# Supplementary Note: Sequential substitutions in a nanobody directed at a cupin domain-containing protein

The target was a cupin domain-containing protein from Solirubrobacterales, and the binder was a nanobody; residues are numbered sequentially along each chain.

Target sequence: MRWDDQEFTEVRPGIFGATIDSDQLTVTVYRYEPGCAWETHEHPEDQVTFIAEGGTVDFVVDGRPAPMSAGELAVIPGGVPHSATVAADGERVISVNVWRLRSRTP

Starting nanobody sequence: QVKLEESGGGLVQAGGSLRLSCAASGSTSYIRVMGWFRQAPGKEREFVADIRLSDDGTYYADSVKGRFTIYRDNYKNTVYLQMNSLKPEDTAVYYCNALNVLLAQRYWGQGTQVTVSS

Predicted structure:
Amino acid sequence: MRWDDQEFTEVRPGIFGATIDSDQLTVTVYRYEPGCAWETHEHPEDQVTFIAEGGTVDFVVDGRPAPMSAGELAVIPGGVPHSATVAADGERVISVNVWRLRSRTP
Amino acid sequence: QVKLEESGGGLVQAGGSLRLSCAASGSTSYIRVMGWFRQAPGKEREFVADIRLSDDGTYYADSVKGRFTIYRDNYKNTVYLQMNSLKPEDTAVYYCNALNVLLAQRYWGQGTQVTVSS
């Protein structure tokens, strides 16, 4: 399958997302357009984030700047606050994200 | 953005049956898993059962296997928990849970009381 063949939905202004379901994992693809912002949020699952192509996402993780560009990956541990922006004069970014479903733990 | 409404709780004698319902409304397009947790007084909330909405795949906690059945109707946004052979230890507030996989966001209902008398 190709990331650009997926059905995308706008989840924030300038941020579009698609899902690939599996039994034990959730996989999402995000397309970040220049000038977008995803406000600080957190969830109990660990998240693997991989920047597949394009420019730089200016992540802030646990209050610390953590910019990521194509070829880079990180684990955001569960419960750690994070946010994401792409500069208005930046380049579109494609990320692939994986986390374990924890719907069965409180 | 998503509202979960439970119903069907009540008082029942040991060995009896109840059916819980949970209806999801609002922005439900990326709800992929729905299920039930329960919390007895003084205890932690614990998993009971869930169902994956893409293929109706189910999973149960060991304590309820063979007694409880989770299923959904032909309308994707309502799930049911059939509870048979109820025991006093099943007494708890039962909470519906739904997962939006695109936002990694969980939603909880307000809970419905199930009380099993001996």

Every structure and every effect on binding described below was computed by a structure prediction model; these are presumably reasonable guesses, and none was measured.

## 1. Mutant N97S/V101Q

Assuming the binder acquired N97S/V101Q, its complex with the target was predicted to be less stable. Both positions lie in CDR3, the third of the nanobody's variable loops. N97S exchanged one small polar side chain for another, whereas V101Q replaced a compact nonpolar side chain with a longer polar one. Neither the template, here the starting nanobody, nor the mutant was placed reliably on the target, so no contacts were available to explain the result. The template was left unchanged.

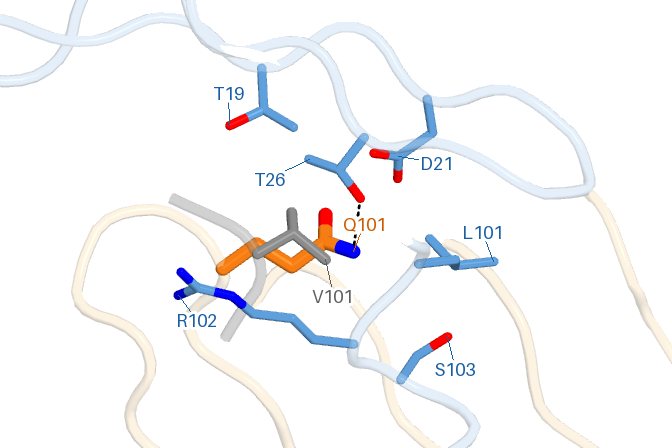
Close-up of V101Q with target residues T19, D21, T26, L101, R102 and S103; the old side chain is gray, the new one orange and the target's residues blue. These views use one predicted model apiece and draw its polar contacts as dashes; the text follows the consensus of the predictions, so the two can differ.

## 2. Mutant D50G/L102Y

With D50G/L102Y in place, the binder appeared to underperform the template, according to the prediction. D50G, in CDR2, removed an acidic side chain altogether. L102Y, in CDR3, replaced a branched aliphatic side chain with a larger aromatic one carrying a hydroxyl. Again neither version had a dependable pose, and the drop could not be traced to particular contacts or assigned to one substitution. The starting sequence remained the template.

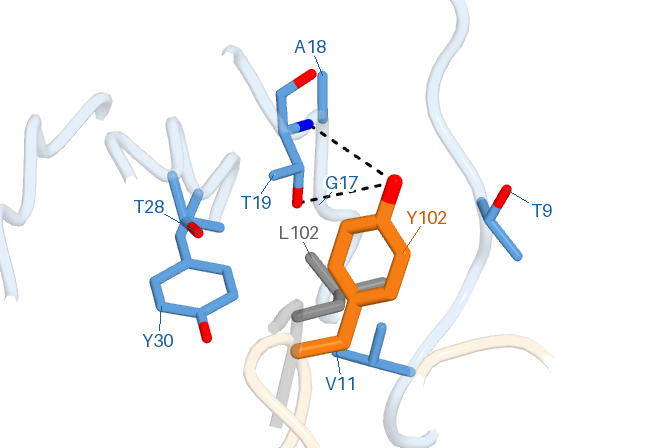
Close-up of L102Y with target residues T9, V11, G17, A18, T19, T28 and Y30.

## 3. Mutant R32N/V33N

For R32N/V33N, the computed outcome was a binder likely looser than the template. These neighboring CDR1 positions both received asparagine: R32N removed a positive charge, and V33N put a polar amide where a nonpolar side chain had been. The model still gave no trustworthy placement before or after the change, so the contacts offered no explanation. Neither substitution was kept.

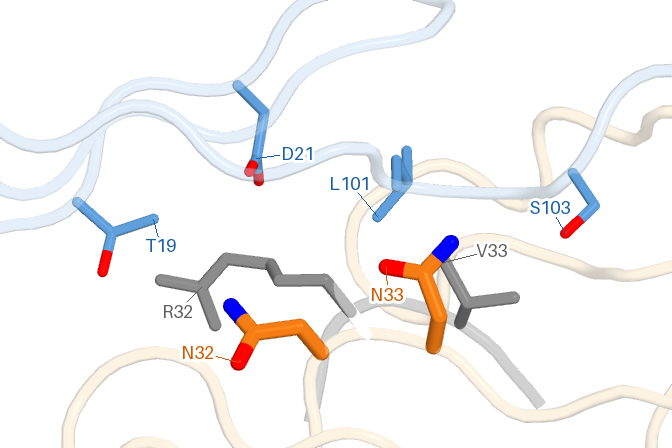
Close-up of R32N and V33N with target residues T19, D21, L101 and S103.

## 4. Mutant A104E/R106Y

Predicted affinity after A104E/R106Y stood far above that of the template. Both substitutions fell in CDR3. A104E introduced a longer, acidic side chain in place of a methyl group, and R106Y exchanged a positive charge for an aromatic ring with a hydroxyl.

Contacts could now be assigned. The binder's E104 hydrogen-bonded to the target's Y30, H41 and N97 and packed against Y30, W38 and W99. The binder's Y106 packed against the target's P44 and E45 and hydrogen-bonded to E45. One likely contribution was the removal of an alanine too small and nonpolar to form such hydrogen bonds through its side chain, but the two changes came together and their shares could not be separated. Both were carried forward into a new template.

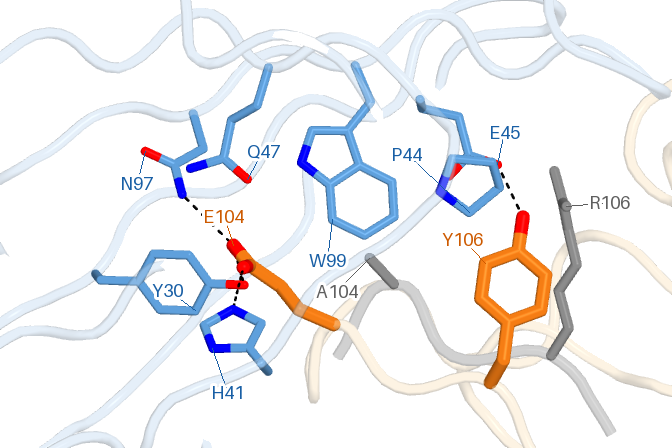
Close-up of A104E and R106Y with target residues Y30, H41, P44, E45, Q47, N97 and W99.

## 5. Mutant R52P/Y59F/L102T

Engagement of the target by the R52P/Y59F/L102T variant was predicted to wane severely. In the template, R52 of CDR2 hydrogen-bonded to the backbone of the target's D23 and L101 and packed against Q24 and L101, while Y59, also in CDR2, packed against R104. In CDR3, L102 packed against the target's T9, V11, G17, A18 and T19, and its own backbone hydrogen-bonded to Y30.

The mutant had no reliable pose, so all of these contacts were lost from view. Threonine is smaller and more polar than leucine and probably filled the site around V11 and A18 less well, although the other two changes may have mattered as much. The template stayed as it was.

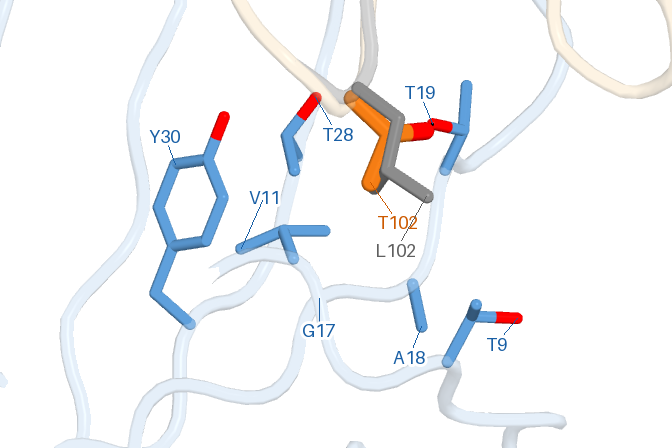
Close-up of L102T with target residues T9, V11, G17, A18, T19, T28 and Y30.

## 6. Mutant L103Y/E104Y

Assuming the binder acquired L103Y/E104Y, the complex was predicted to be far less stable. Both changes placed a tyrosine in CDR3. Previously L103 packed against the target's V11, and E104 bonded to Y30, H41 and N97 while packing against Y30, W38 and W99.

No dependable placement survived. Tyrosine is bulkier than glutamate and lacks its negative charge, which may have made it a poor replacement among these polar and aromatic target residues. The contribution of L103Y remained unresolved, and neither change was retained.

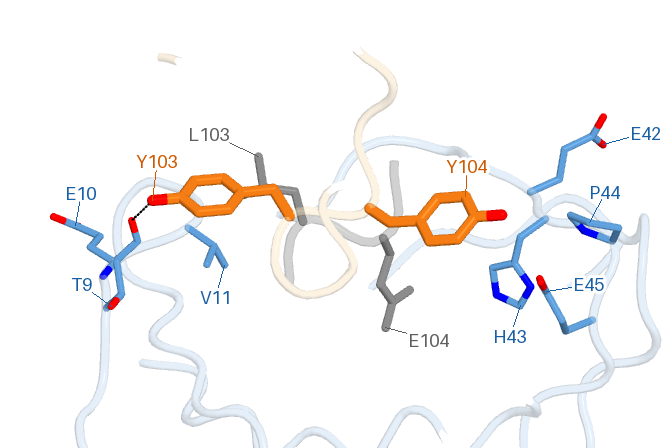
Close-up of L103Y and E104Y with target residues T9, E10, V11, E42, H43, P44 and E45.

## 7. Mutant S54N/L103N

With S54N/L103N in place, the binder was predicted to underperform the template. In CDR2, the side chain of S54 had hydrogen-bonded to the backbone of the target's D23 and packed against that residue; N54 bonded to the backbone of S22 instead. In CDR3, L103 had packed against V11, whereas N103 made only marginal contact with V11, R12 and W38.

Elsewhere, the binder's V101 gained packing against W99 and L101, but D50 lost its packing against S103, L102 its contact with T9, and E104 its hydrogen bond to the target's Y30. The interface was rearranged rather than dismantled, and the contacts did not show which substitution was responsible. The template was retained.

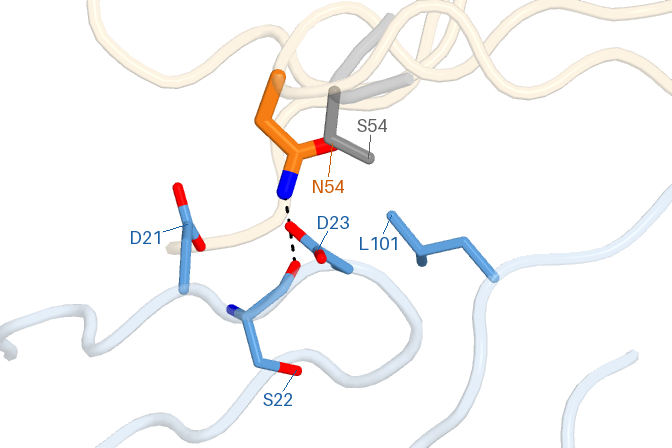
Close-up of S54N with target residues D21, S22, D23 and L101.

## 8. Mutant R52W/D55A/L99Y

For R52W/D55A/L99Y, the computed outcome was a binder likely much looser than the template. Two substitutions were in CDR2. R52W replaced the arginine that bonded to the backbone of the target's D23 and L101 and packed against Q24 and L101, and D55A shortened a side chain that packed against D23. The third, L99Y in CDR3, altered a leucine that packed against W99.

The mutant could not be placed with confidence. Tryptophan and tyrosine are both larger than the residues they replaced, so crowding was possible, but the contacts could not confirm it. All three changes were dropped.

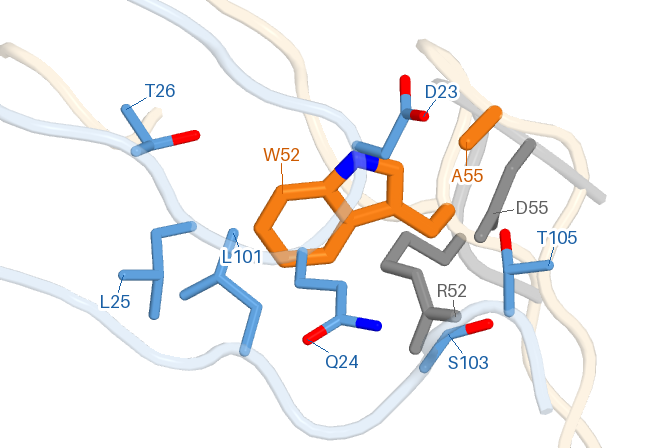
Close-up of R52W and D55A with target residues D23, Q24, L25, T26, L101, S103 and T105.

## 9. Mutant R52I/L102F

Predicted affinity after R52I/L102F stood far below that of the template. R52I, in CDR2, exchanged a long charged side chain for a branched nonpolar one, giving up the hydrogen bonds to the backbone of the target's D23 and L101. L102F, in CDR3, kept a nonpolar side chain but enlarged it where leucine had packed against T9, V11, G17, A18 and T19.

No reliable pose was obtained. Phenylalanine may have been too large for the space leucine had occupied, though R52I was not tested separately here. The template did not change.

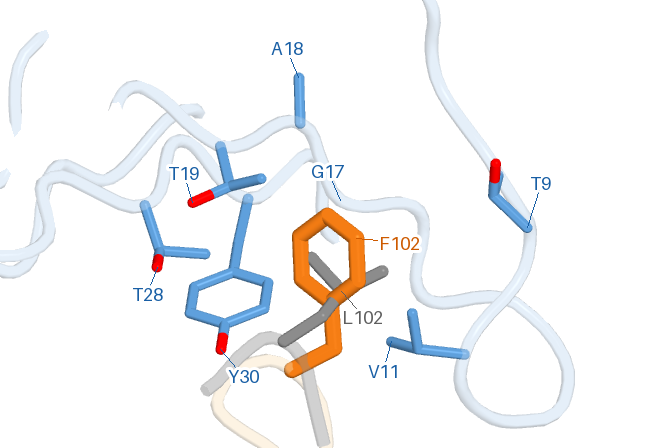
Close-up of L102F with target residues T9, V11, G17, A18, T19, T28 and Y30.

## 10. Mutant D50E/Q105L

Engagement of the target by the D50E/Q105L variant was predicted to wane. In CDR2, D50 had hydrogen-bonded to S103 and to the backbone of R104, and had packed against both residues. E50 instead packed against R102 and S103 and bonded to S103 and its backbone. The extra length of glutamate probably explains this shift. In CDR3, Q105 had no steady contact with the target, and L105 only grazed R12.

The binder's Y59 exchanged R104 for R102, V33 gained packing against S103, and E104 gained packing against H41 but lost its bond to N97. L102 also lost contact with T9. How much each change contributed to the drop was unclear, and neither was kept.

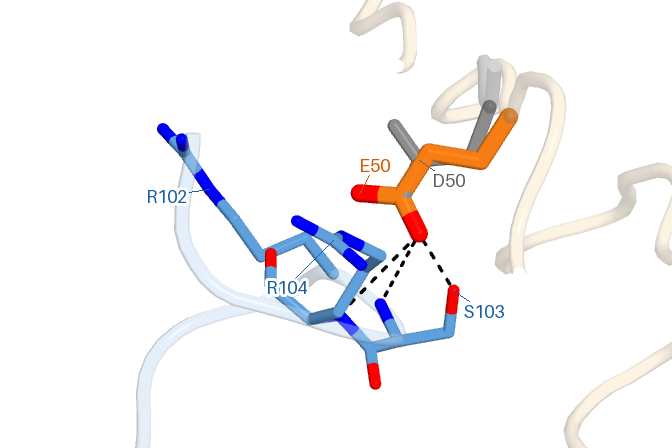
Close-up of D50E with target residues R102, S103 and R104.

## 11. Mutant V33I/D55N/E104A

Assuming the binder acquired V33I/D55N/E104A, the complex was predicted to be less stable. In CDR1, I33 retained the packing of V33 against the target's L101 and added R102. In CDR2, D55N reduced firm packing against D23 to a marginal contact. In CDR3, E104A removed all the hydrogen bonds to Y30, H41 and N97, leaving packing against H43 and W99.

A new salt bridge between the binder's D50 and the target's R104 did not offset the losses, which also included S54's bond to the backbone of D23. Alanine's short, nonpolar side chain cannot form the hydrogen bonds glutamate made, a probable part of the decline. The template was unchanged.

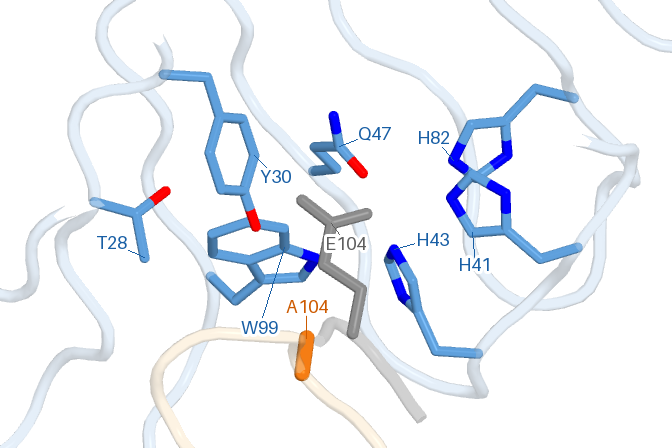
Close-up of E104A with target residues T28, Y30, H41, H43, Q47, H82 and W99.

## 12. Mutant L102M/L103T

With L102M/L103T in place, the binder appeared to underperform the template by a wide predicted margin. The two substitutions were adjacent in CDR3. L102 had packed against the target's T9, V11, G17, A18 and T19, with its backbone bonded to Y30, and L103 had packed against V11.

The mutant lacked a dependable pose. Methionine is nonpolar and close to leucine in size, so lost hydrophobicity at position 102 does not readily explain the result; L103T, a smaller and more polar replacement, was also present. The cause stayed open, and both changes were discarded.

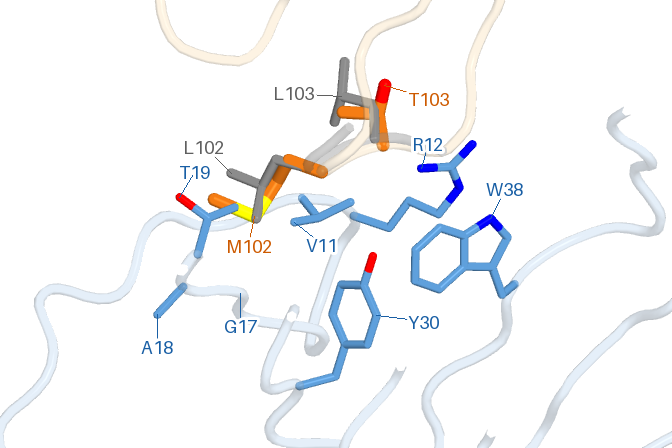
Close-up of L102M and L103T with target residues V11, R12, G17, A18, T19, Y30 and W38.

## 13. Mutant S54I/E104S

For S54I/E104S, the computed outcome was a binder likely much looser than the template. S54I, in CDR2, replaced a small polar side chain that bonded to the backbone of the target's D23 with a larger nonpolar one. E104S, in CDR3, substituted a short, uncharged side chain for the glutamate that bonded to Y30, H41 and N97.

The complex was no longer modelled reliably. Serine may have been too short to replace glutamate's contacts, but S54I could also have contributed. Neither substitution was carried forward.

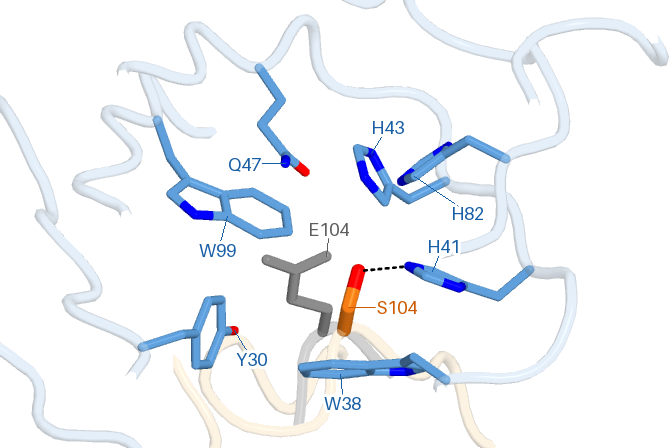
Close-up of E104S with target residues Y30, W38, H41, H43, Q47, H82 and W99.

## 14. Mutant D50S/L102I

Predicted affinity after D50S/L102I stood about level with that of the template. In CDR2, S50 kept only a marginal contact with S103, losing D50's bonds to S103 and the backbone of R104. In CDR3, I102 kept the packing against V11, G17, A18 and T19 and the backbone bond to the target's Y30, losing only T9.

Isoleucine matches leucine closely in size and hydrophobicity, which probably explains why that site was preserved. The binder's R32 gained a hydrogen bond to T19, F47 gained packing against P106, and Y59 gained packing against R102, while E104 lost its bond to N97. With no clear gain, the template was kept.

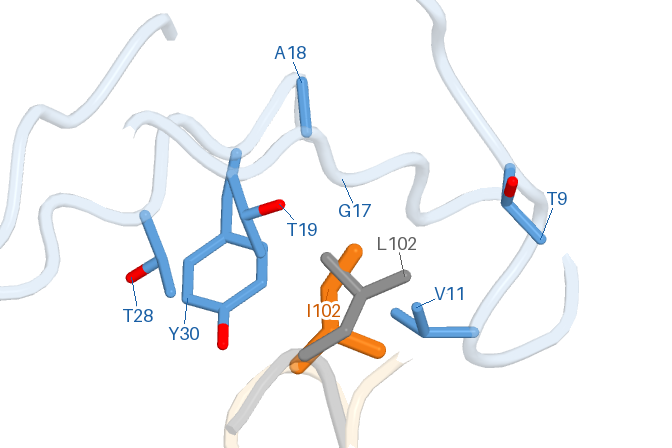
Close-up of L102I with target residues T9, V11, G17, A18, T19, T28 and Y30.

## 15. Mutant S54V/L102Q

Engagement of the target by the S54V/L102Q variant was predicted to wane. In CDR2, V54 packed against D21 in place of S54's contacts with D23. In CDR3, Q102 hydrogen-bonded to T9, T19 and the backbone of G17, and kept its own backbone bond to Y30, but it no longer packed against V11.

E104 gained a hydrogen bond to H82 and packing against H41. The binder's Y30 lost its bond to T9, and L99 its packing against W99. Glutamine's polarity was perhaps a poor match for a site partly lined by V11 and A18, even with added hydrogen bonds, though S54V may have contributed. The template remained in place.

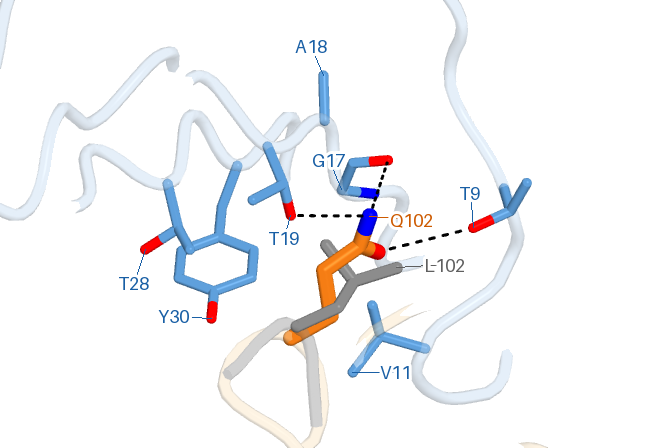
Close-up of L102Q with target residues T9, V11, G17, A18, T19, T28 and Y30.

## 16. Mutant V33I/L103Q

Assuming the binder acquired V33I/L103Q, the complex was predicted to be more stable. In CDR1, I33 packed against the target's R102 as well as L101, the only residue V33 had reached. In CDR3, L103 had packed against V11, whereas Q103 made only slight contact with V11 and W38.

Isoleucine's larger nonpolar side chain may have helped through its broader packing. The weakened contacts of Q103 did not suggest an advantage of their own, and the two effects were not separated. Both substitutions entered the new template.

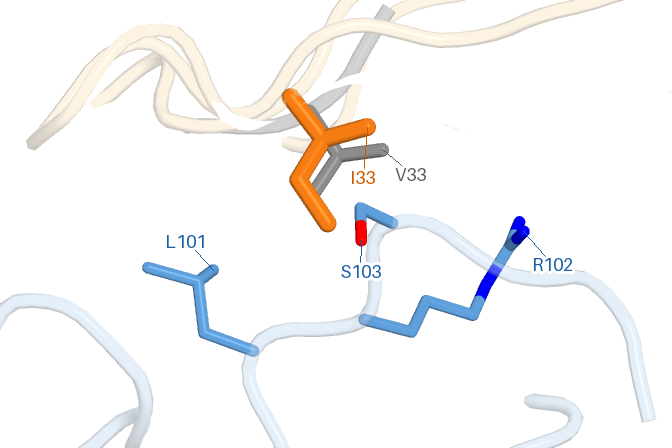
Close-up of V33I with target residues L101, R102 and S103.

## 17. Mutant Y59T/Y106H

With Y59T/Y106H in place, the binder was predicted to underperform the template. In CDR2, T59 kept Y59's packing against S103 but lost R104. In CDR3, Y106 had packed against H43, P44 and E45 and hydrogen-bonded to E45; H106 packed against P44 alone.

The binder's R32 gained a bond to T19 and packing against D21, and L102 gained T28. Against these, S54 lost D23, L99 lost W99, and E104 lost its bond to the target's Y30. Both new side chains were smaller than tyrosine, a plausible reason for their reduced contact. Neither was retained.

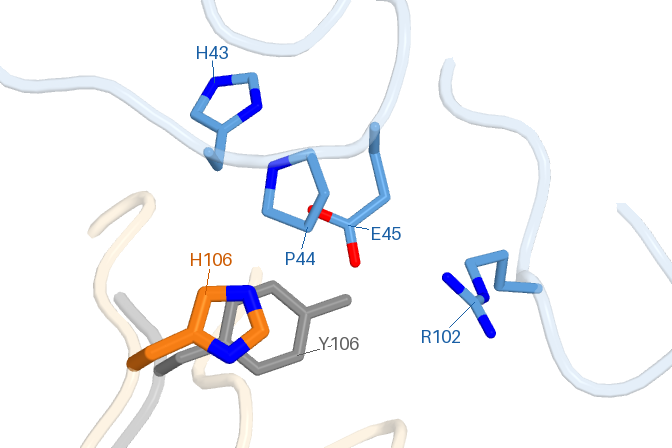
Close-up of Y106H with target residues H43, P44, E45 and R102.

## 18. Mutant Y30S/R52L/S54I

For Y30S/R52L/S54I, the computed outcome was a binder likely tighter than the template. In CDR1, the binder's Y30 had bonded to T9 and packed against T19; S30 bonded to T19. In CDR2, L52 gave up R52's bonds to the backbone of D23 and L101 but packed against L101 and R102, and I54 exchanged S54's contacts with D23 for packing against D21.

R32 gained packing against D21, and V101 against T28 and W99, while I33 lost R102 and L99 lost W99. Leucine's nonpolar side chain was probably well suited to packing against L101, but the three effects were not isolated. All three substitutions were carried forward.

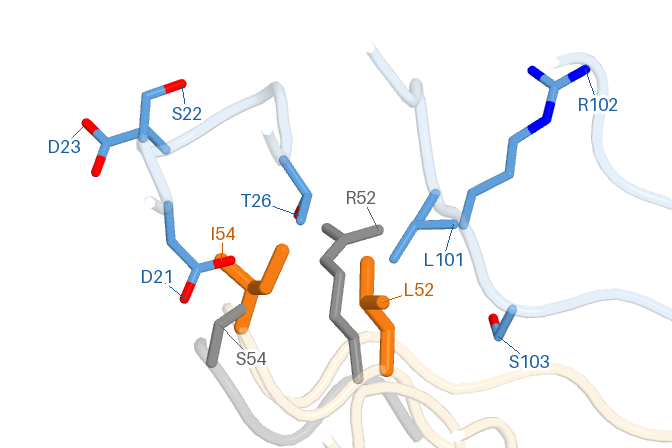
Close-up of R52L and S54I with target residues D21, S22, D23, T26, L101, R102 and S103.

## 19. Mutant D50I/L52I

Predicted affinity after D50I/L52I stood below that of the template. Both positions were in CDR2. D50 had packed against S103 and R104 and bonded to the backbone of R104; I50 packed only against S103. L52 had packed against L101 and R102, and I52 kept only R102. The binder's V101 also lost its packing against the target's L101.

Isoleucine's side chain cannot form the hydrogen bond that aspartate made, which may explain part of the decline. The template from the preceding section was therefore the best design overall, with a computed binding rank far above that of the starting nanobody and a predicted interface of moderate confidence.

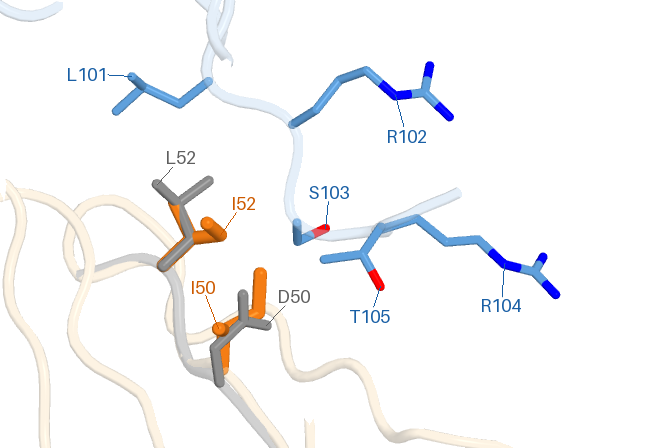
Close-up of D50I and L52I with target residues L101, R102, S103, R104 and T105.

Final nanobody sequence: QVKLEESGGGLVQAGGSLRLSCAASGSTSSIRIMGWFRQAPGKEREFVADILLIDDGTYYADSVKGRFTIYRDNYKNTVYLQMNSLKPEDTAVYYCNALNVLQEQYYWGQGTQVTVSS

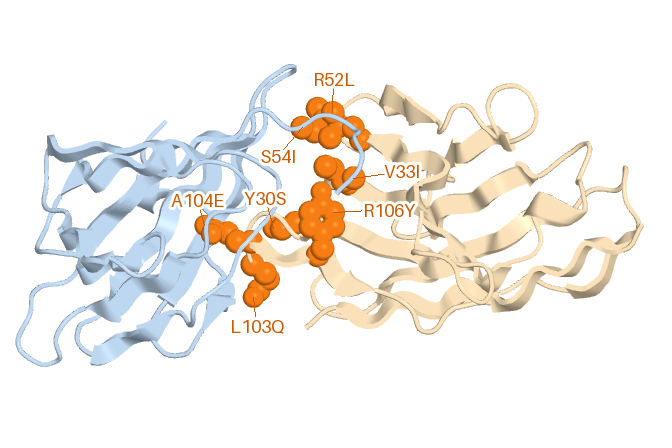
The whole final complex, with the target pale blue, the binder pale orange and the side chains that differ from the start shown as orange spheres.

## What this target wants from a binder

The predictions favored a CDR3 that combined a nonpolar contact, an acid and an aromatic residue. At binder position 102, leucine packed against the target's V11, G17, A18, T28 and Y30 in the final model. Isoleucine was tolerated alongside D50S, whereas threonine, glutamine, methionine and the larger aromatics all occurred in weaker mutants. A branched aliphatic side chain therefore appears the safest choice.

Position 104 favored glutamate, which in the final model bonded to H41, H82 and N97 and packed against W38, H41 and W99. Alanine, serine and tyrosine there all accompanied losses, though always with other substitutions. Position 106 favored tyrosine, positioned to pack against P44 and E45 and bond to E45; histidine fared worse, but only together with Y59T.

In CDR2, leucine at position 52 suited packing against L101 and R102, while proline, tryptophan and isoleucine appeared in weaker combinations. Aspartate at position 50 is a sensible default beside S103 and R104: glycine, glutamate and isoleucine accompanied losses, although serine cost nothing visible when paired with L102I. Isoleucine at position 54 was accepted with Y30S and R52L but failed alongside E104S, so its value probably depends on an intact glutamate at 104. In CDR1, R32 formed a salt bridge with the target's D21 in the final model, an arrangement worth preserving.

The predictions advise against shortening or neutralizing E104, placing polar or oversized side chains at position 102, and trimming Y106. Support for Q103 and I33 is thinner, because they were accepted together and their separate effects remain unknown.